The target is a DUF6314 domain-containing protein from Rhodobacterales.

Target sequence: MSLPRRLSDFEGHWSLTRTILDMQAGQVVQADGHTVLSPTEDGLIYDEEVTLRVPRQAEMKGTRRYLWHAAGEAIAINFDDGRYFHRLALGQAHASDHHDCPPDSYYAVYDFSAWPVWSVRWIVSGPRKSYEMSTEYRLR

Starting nanobody, numbered sequentially along the chain: EVQLQASGGGLVQAGGSLRLSCAASRSVSSFYLMGWYRQAPGKQRELVASIDILGFILYPDSVKGRFAISRDNAENTVYLQMNSLKPEDTAVYYCNTITSYGQPFWGQGTQVTVSS

Structure prediction before any mutation:
């Protein structure tokens, strides 16, 4: 079984597909696009661009940026302003972590068992939100 | 209770730039969703750009590559940078936030007028 062992194993261009199961709104949102993980002096910059398809609505464009840094046998993932988001443990097929922003909770489950195809599932709950977001990445 | 103050509108020639600011009475990093909407006379209010608590940004094709939303947590401010402005961007622009409890708050509008 091939597994990612270090931050640099993620560097490159990834195509992605995403499904959002929005239990609050009772709908399924599909997205596709790409992510580029680009080197810097301190780590990698994660840049995502997607097209979202919501039923009965015009397509929307989406973007996000995170900062990825080596942190021992893990990757620390920060928001683009440098605030800590969550940690991705390396060396195993599955890794999980959470990010709490009360009253909301965000849980991530990473799956590297088919590396270099990998995925993350976010389970999100709060007073006014309930959804699961699954993203699969493939080398381009 | 959240107070939102929008500013930065004005008159600009086509191809020009403006930066709108929305100062919040609370930290912007704790909001579920923040966004900019616009409404031209006789038209419905439409989304221009939004950013969620996880930093995910959404926008329609009509502003892709021209407008950018950002937030500054230290200043409790959300910005809309508008470049390559066109006459059809003329509208009143409103900032908005939705809390994690689903409560919406709206700022006062700021007029943007783009002359040809």

All structures and effects on binding described here were computed, not measured.

The first trial was T99→D, at a position in the binder's CDR3 that made no lasting contact with the target. The mutation was predicted to be neutral for binding. Aspartate found no steady partner either, which probably explains why the added charge mattered so little, and the starting design was kept.

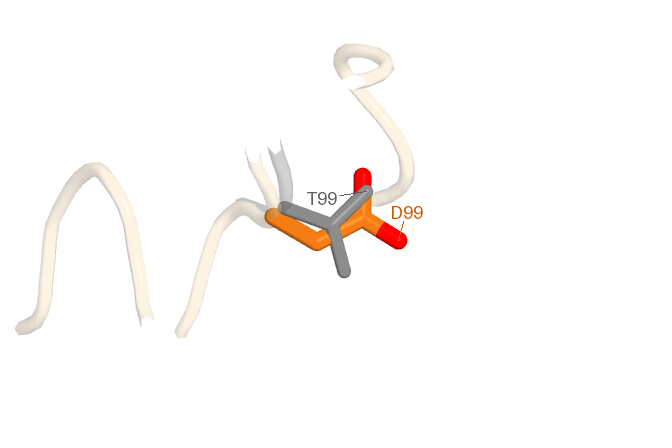
T99→D, with the old side chain in gray and the new in orange; target residues, blue in close-ups, are too distant to appear here. In every panel, a dashed line is a polar contact in that particular model; some don't hold up in repeat predictions, and the text doesn't count them.

L54→N changed a CDR2 leucine that rested against target F79, F85 and Y106 while its backbone hydrogen-bonded to target Y66. Binding was expected to be far weaker than for the best design so far. The variant could not be placed on the target with confidence. A polar amide is likely a poor substitute for leucine among aromatic rings.

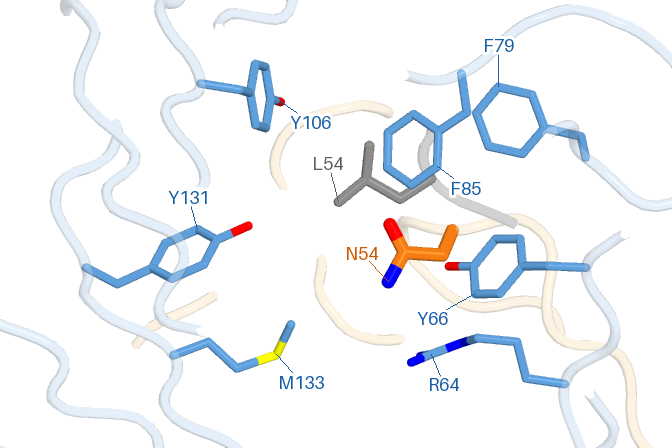
L54→N with target Y66, F79, F85 and Y106.

F56→L/G102→S altered both CDR2 and CDR3. The binder's F56 lay across target V50, L52, G62, T63 and R64, while its G102 only grazed target R128. The modelled interface bound far worse. No reliable pose emerged, and this trial alone could not apportion the loss between the mutations.

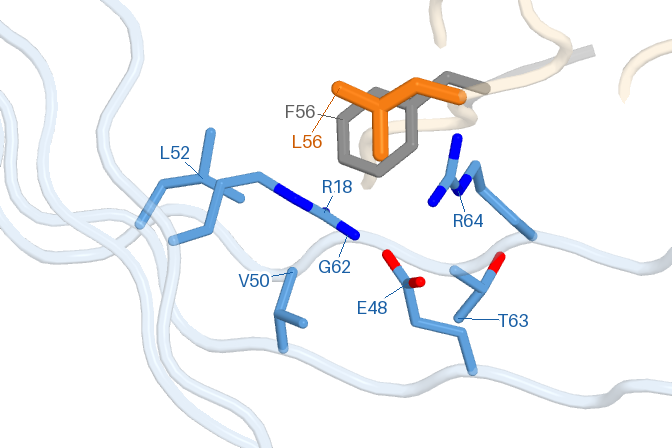
F56→L with target V50, L52, G62, T63 and R64.

L58→N replaced a CDR2 leucine that leaned on target L52. With this mutation, predicted binding became far worse. The binder's placement was uncertain, but a short polar side chain would plausibly give up the hydrophobic contact between the leucines.

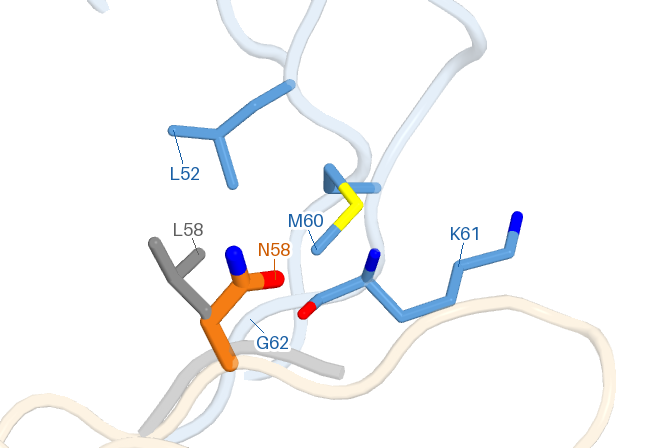
L58→N, laid onto the earlier design's pose, with target L52 and M60.

L58→Y put an aromatic ring in place of the same leucine beside target L52. The computed effect on binding was strongly destabilizing. Again there was no dependable pose. Since tyrosine has ample nonpolar surface, the result suggested that size and shape mattered here as well as hydrophobicity.

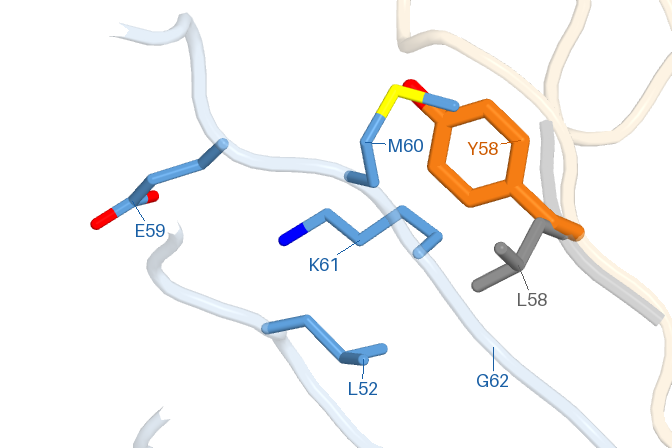
L58→Y, laid onto the earlier design's pose, with target L52 and M60.

F56→L was then tried alone, removing the ring that covered target V50, L52 and G62 through R64. Binding was expected to be weaker than for the best design so far. Leucine retained only the packing on R64, and the binder's L54 lost touch with target F79. Target G62 has no side chain, so it probably leaves a flat patch that a ring covers better. The loss was smaller than with F56→L/G102→S, suggesting that the serine had added harm of its own.

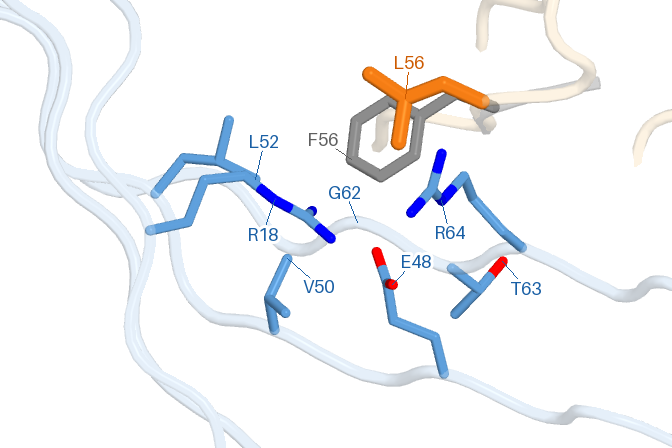
F56→L with target V50, L52, G62, T63 and R64.

L58→K brought a long, charged side chain to the position facing target L52. The predicted interface bound worse. Lysine still touched L52, but binder L54 lost target F79 and binder F56 lost target T63. Its flexible hydrocarbon stem may have partly imitated leucine, which would explain why it cost less than asparagine or tyrosine.

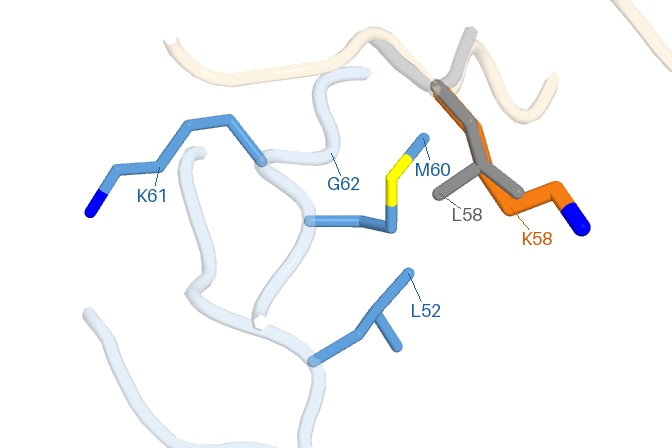
L58→K with target L52 and M60.

S29→L changed a CDR1 serine that had no stable contact with the target. Here, predicted binding improved. The leucine reached target R83, whose side chain offers nonpolar surface below its charged tip, and this added packing was the likely source of the gain. The variant became the best design so far, and L29 was carried forward.

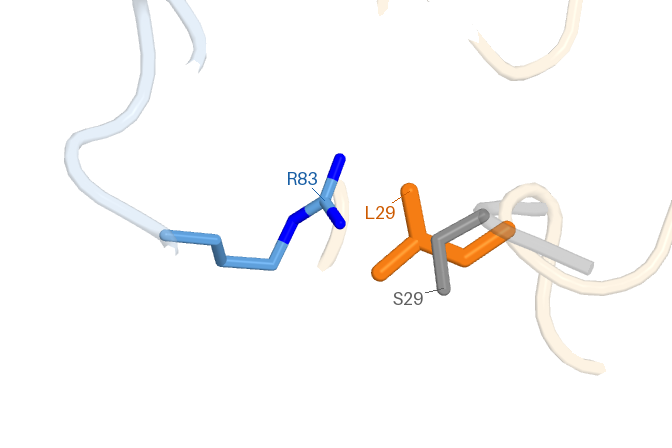
S29→L with target R83.

L29→E/F56→N made both the leucine on target R83 and the phenylalanine on the patch around target G62 polar. The pair was predicted to destabilize binding. The nanobody adopted a different pose, with its E29 forming a salt bridge to target R64 and its N56 just brushing target A58. The new ion pair apparently did not repay the lost packing, although neither mutation was tested separately.

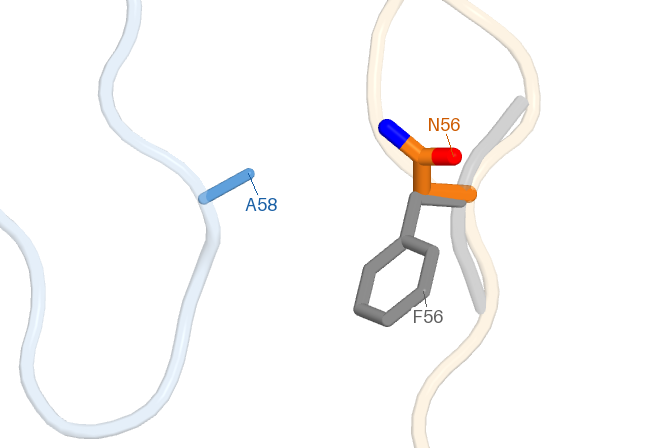
F56→N with target A58, the old binder laid onto the new pose.

F56→L was tried again, now with L29 present and the ring still spanning target V50, L52 and G62 through R64. Expected binding was far weaker than for the best design so far. Leucine scarcely reached target T63 and R64, and binder L58 lost a contact that it had by then made with target M60. As before, removing the ring seemed to loosen neighboring CDR2 contacts too.

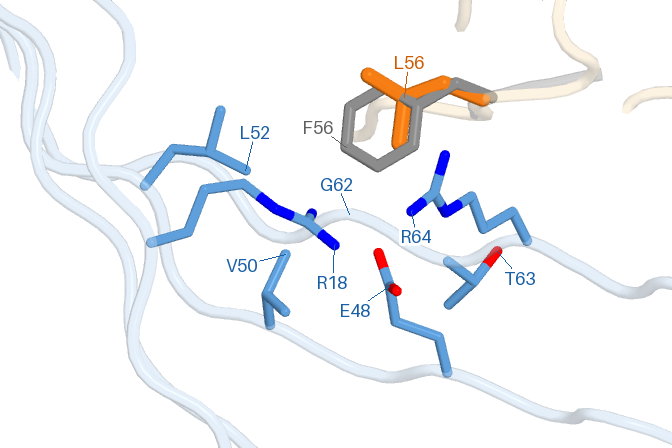
F56→L with target V50, L52, G62, T63 and R64.

L54→I exchanged the leucine among target F79, F85 and Y106 for its isomer. In the model, the interface bound worse. Isoleucine kept those contacts and the backbone hydrogen bond to target Y66, but binder F56 no longer packed against target T63. Branching closer to the backbone may have nudged the loop. Together with the asparagine result, this suggested that the site needed both a nonpolar side chain and leucine's shape.

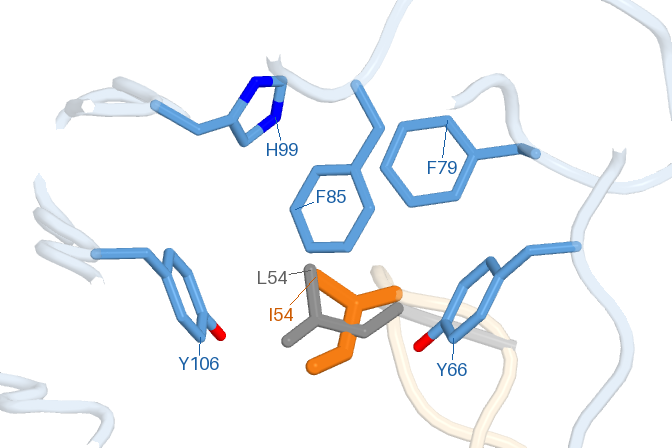
L54→I with target Y66, F79, F85 and Y106.

I57→L changed a CDR2 residue joined to target T63 by a hydrogen bond between backbones. Predicted binding stayed about where it was. The bond persisted, and binder D61 came near the similarly charged target E59. A contact made through the main chain would be expected to tolerate such a swap. The mutation was not retained.

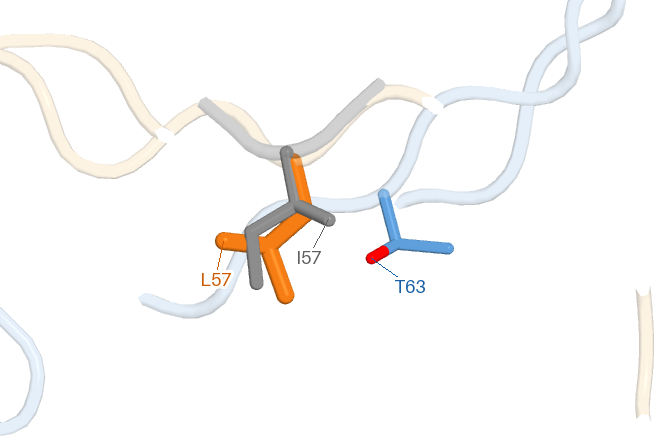
I57→L with target T63.

F56→A/S100→E removed the ring lying over target G62 and its neighbors, and replaced a CDR3 serine that touched target P103 and hydrogen-bonded to target D104. The computed effect on binding was destabilizing. Alanine made only glancing contact with target T63 and R64, while glutamate kept P103 but lost the bond to D104. Either the missing ring or an acid placed near D104 could have contributed.

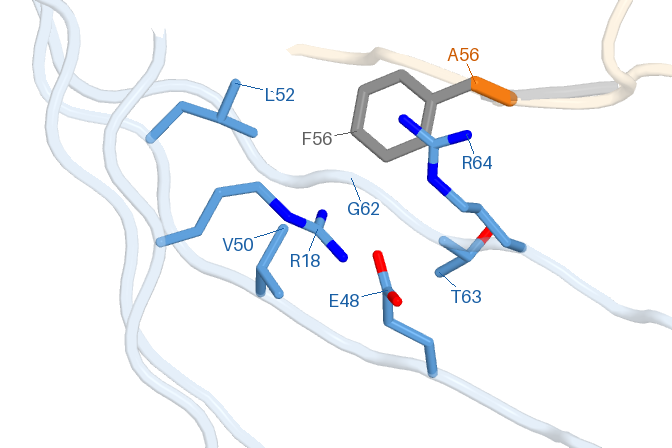
F56→A with target V50, L52, G62, T63 and R64.

I53→R/I57→K introduced positive charges in CDR2, where I53 rested on target C101 and I57 paired with the backbone of target T63. Binding was expected to be stronger than for the best design so far. R53 kept the packing on C101, hydrogen-bonded to the backbones of target C101 and P102, and formed a salt bridge with target D104. K57 preserved the backbone pairing, and binder D61 again approached target E59. The new contacts pointed to arginine, whose long side chain can both pack and donate hydrogen bonds, but no variant isolated it. Both mutations were carried forward.

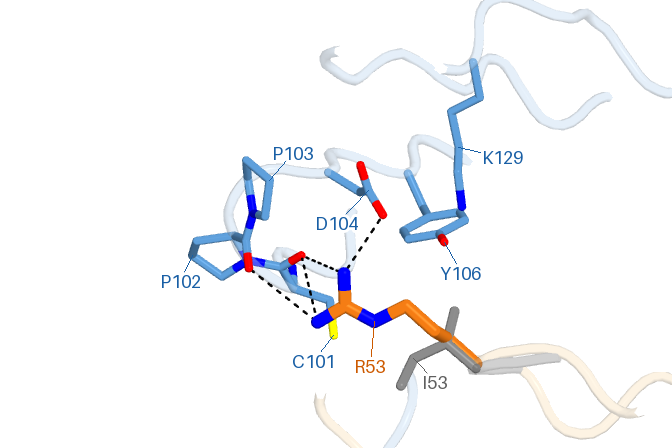
I53→R with target C101, P102 and D104.

G55→Y added a large side chain at a CDR2 glycine that lay just within reach of target T63 and R64. The modelled interface bound about as well as before. Tyrosine packed against target F79 and D81 and hydrogen-bonded to D81 and R83, so the contacts did not explain the lack of gain. Glycine was kept.

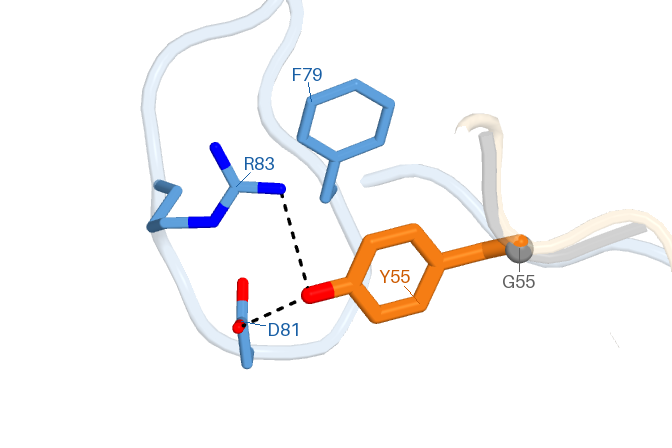
G55→Y with target F79, D81 and R83.

K57→T/Y59→F changed the CDR2 residues whose backbones paired with target T63 and K61, respectively. With these mutations, predicted binding became far worse. Both pairings survived and threonine added hydrogen bonds to T63, while binder R53 lost its bond to the backbone of target P102 and binder D61 moved away from target E59. These shifts hardly accounted for so large a loss, and neither mutation could be singled out.

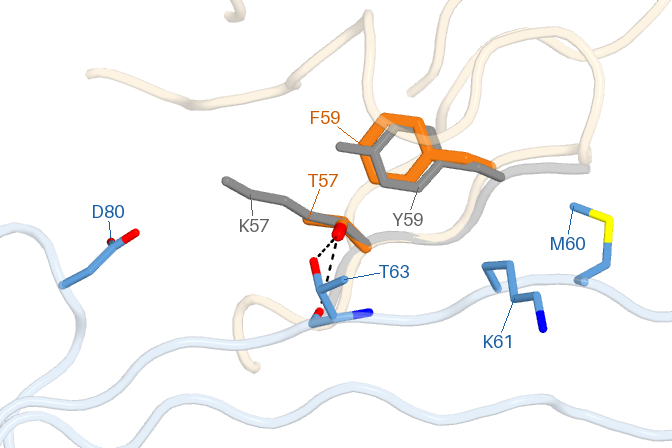
K57→T/Y59→F with target K61 and T63.

Y32→D replaced a CDR1 tyrosine that lay against target K129. The mutation was predicted to stabilize binding. Aspartate formed salt bridges with target R128 and K129, although it also sat near the acidic target D104. Attraction to the basic pair probably outweighed that repulsion and the lost ring. D32 joined the best design so far.

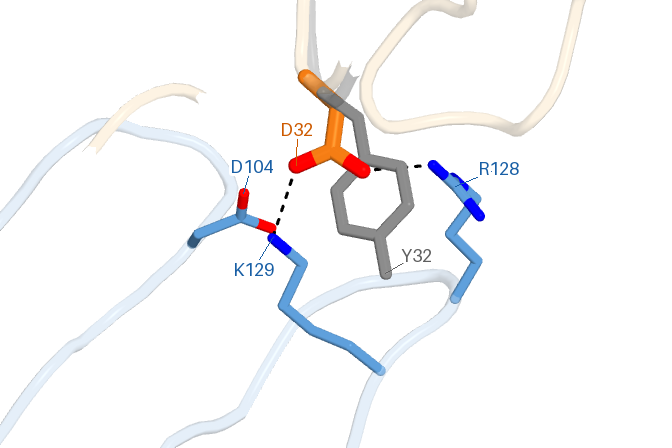
Y32→D with target D104, R128 and K129.

G102→I placed a branched side chain at the CDR3 glycine that skimmed target R128. Binding was expected to be far weaker than for the best design so far. Isoleucine made no lasting contact, binder S100 lost target P103, and binder Y101 lost both P103 and P127. Meanwhile, binder D32 gained packing on target K129, and binder R53 came close to that same positive residue. CDR3 may depend on glycine's small size or backbone freedom, which would also fit the earlier hint from serine.

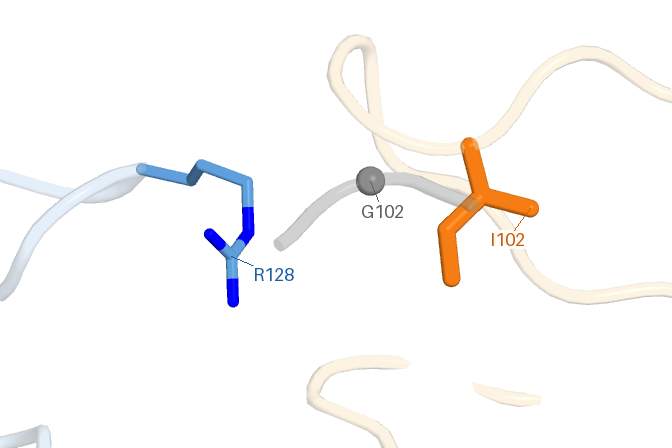
G102→I with target R128.

The best design overall carried S29→L/Y32→D/I53→R/I57→K. It was predicted to bind far better than the starting nanobody, and its interface was modelled with confidence.

Final sequence: EVQLQASGGGLVQAGGSLRLSCAASRSVLSFDLMGWYRQAPGKQRELVASIDRLGFKLYPDSVKGRFAISRDNAENTVYLQMNSLKPEDTAVYYCNTITSYGQPFWGQGTQVTVSS

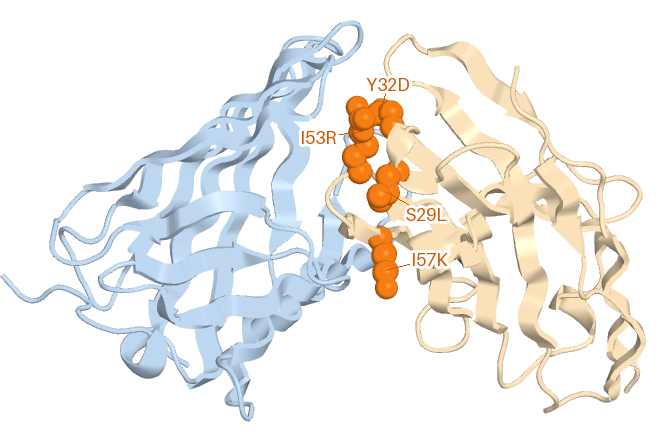
The final complex, with the target in pale blue, the binder in pale orange and side chains that differ from the start as orange spheres.

Against this target, the predictions favored a binder anchored through CDR2. Its backbone paired with target T63 and K61 at positions 57 and 59, and its nonpolar side chains needed particular shapes: leucine at 54 among target F79, F85 and Y106, phenylalanine at 56 over target V50 and G62 through R64, and leucine at 58 against target L52 and M60. Every variant that altered position 54, 56 or 58 had weaker predicted binding, even when the substitution was conservative.

Around that core, the predictions favored leucine at binder position 29 against target R83, and charges matched to the target's own: aspartate at 32 for R128 and K129, and arginine at 53 for D104 and the nearby backbone, though the arginine was only tested together with lysine at 57. In CDR3, they favored keeping glycine at 102, which probably let S100 rest on target P103 and Y101 on P103 and P127.

The predictions argued against polar or reshaped side chains in the CDR2 core, bulk at position 102, and the combination K57→T/Y59→F. Extra contacts alone, such as those made by tyrosine at 55, did not ensure stronger predicted binding.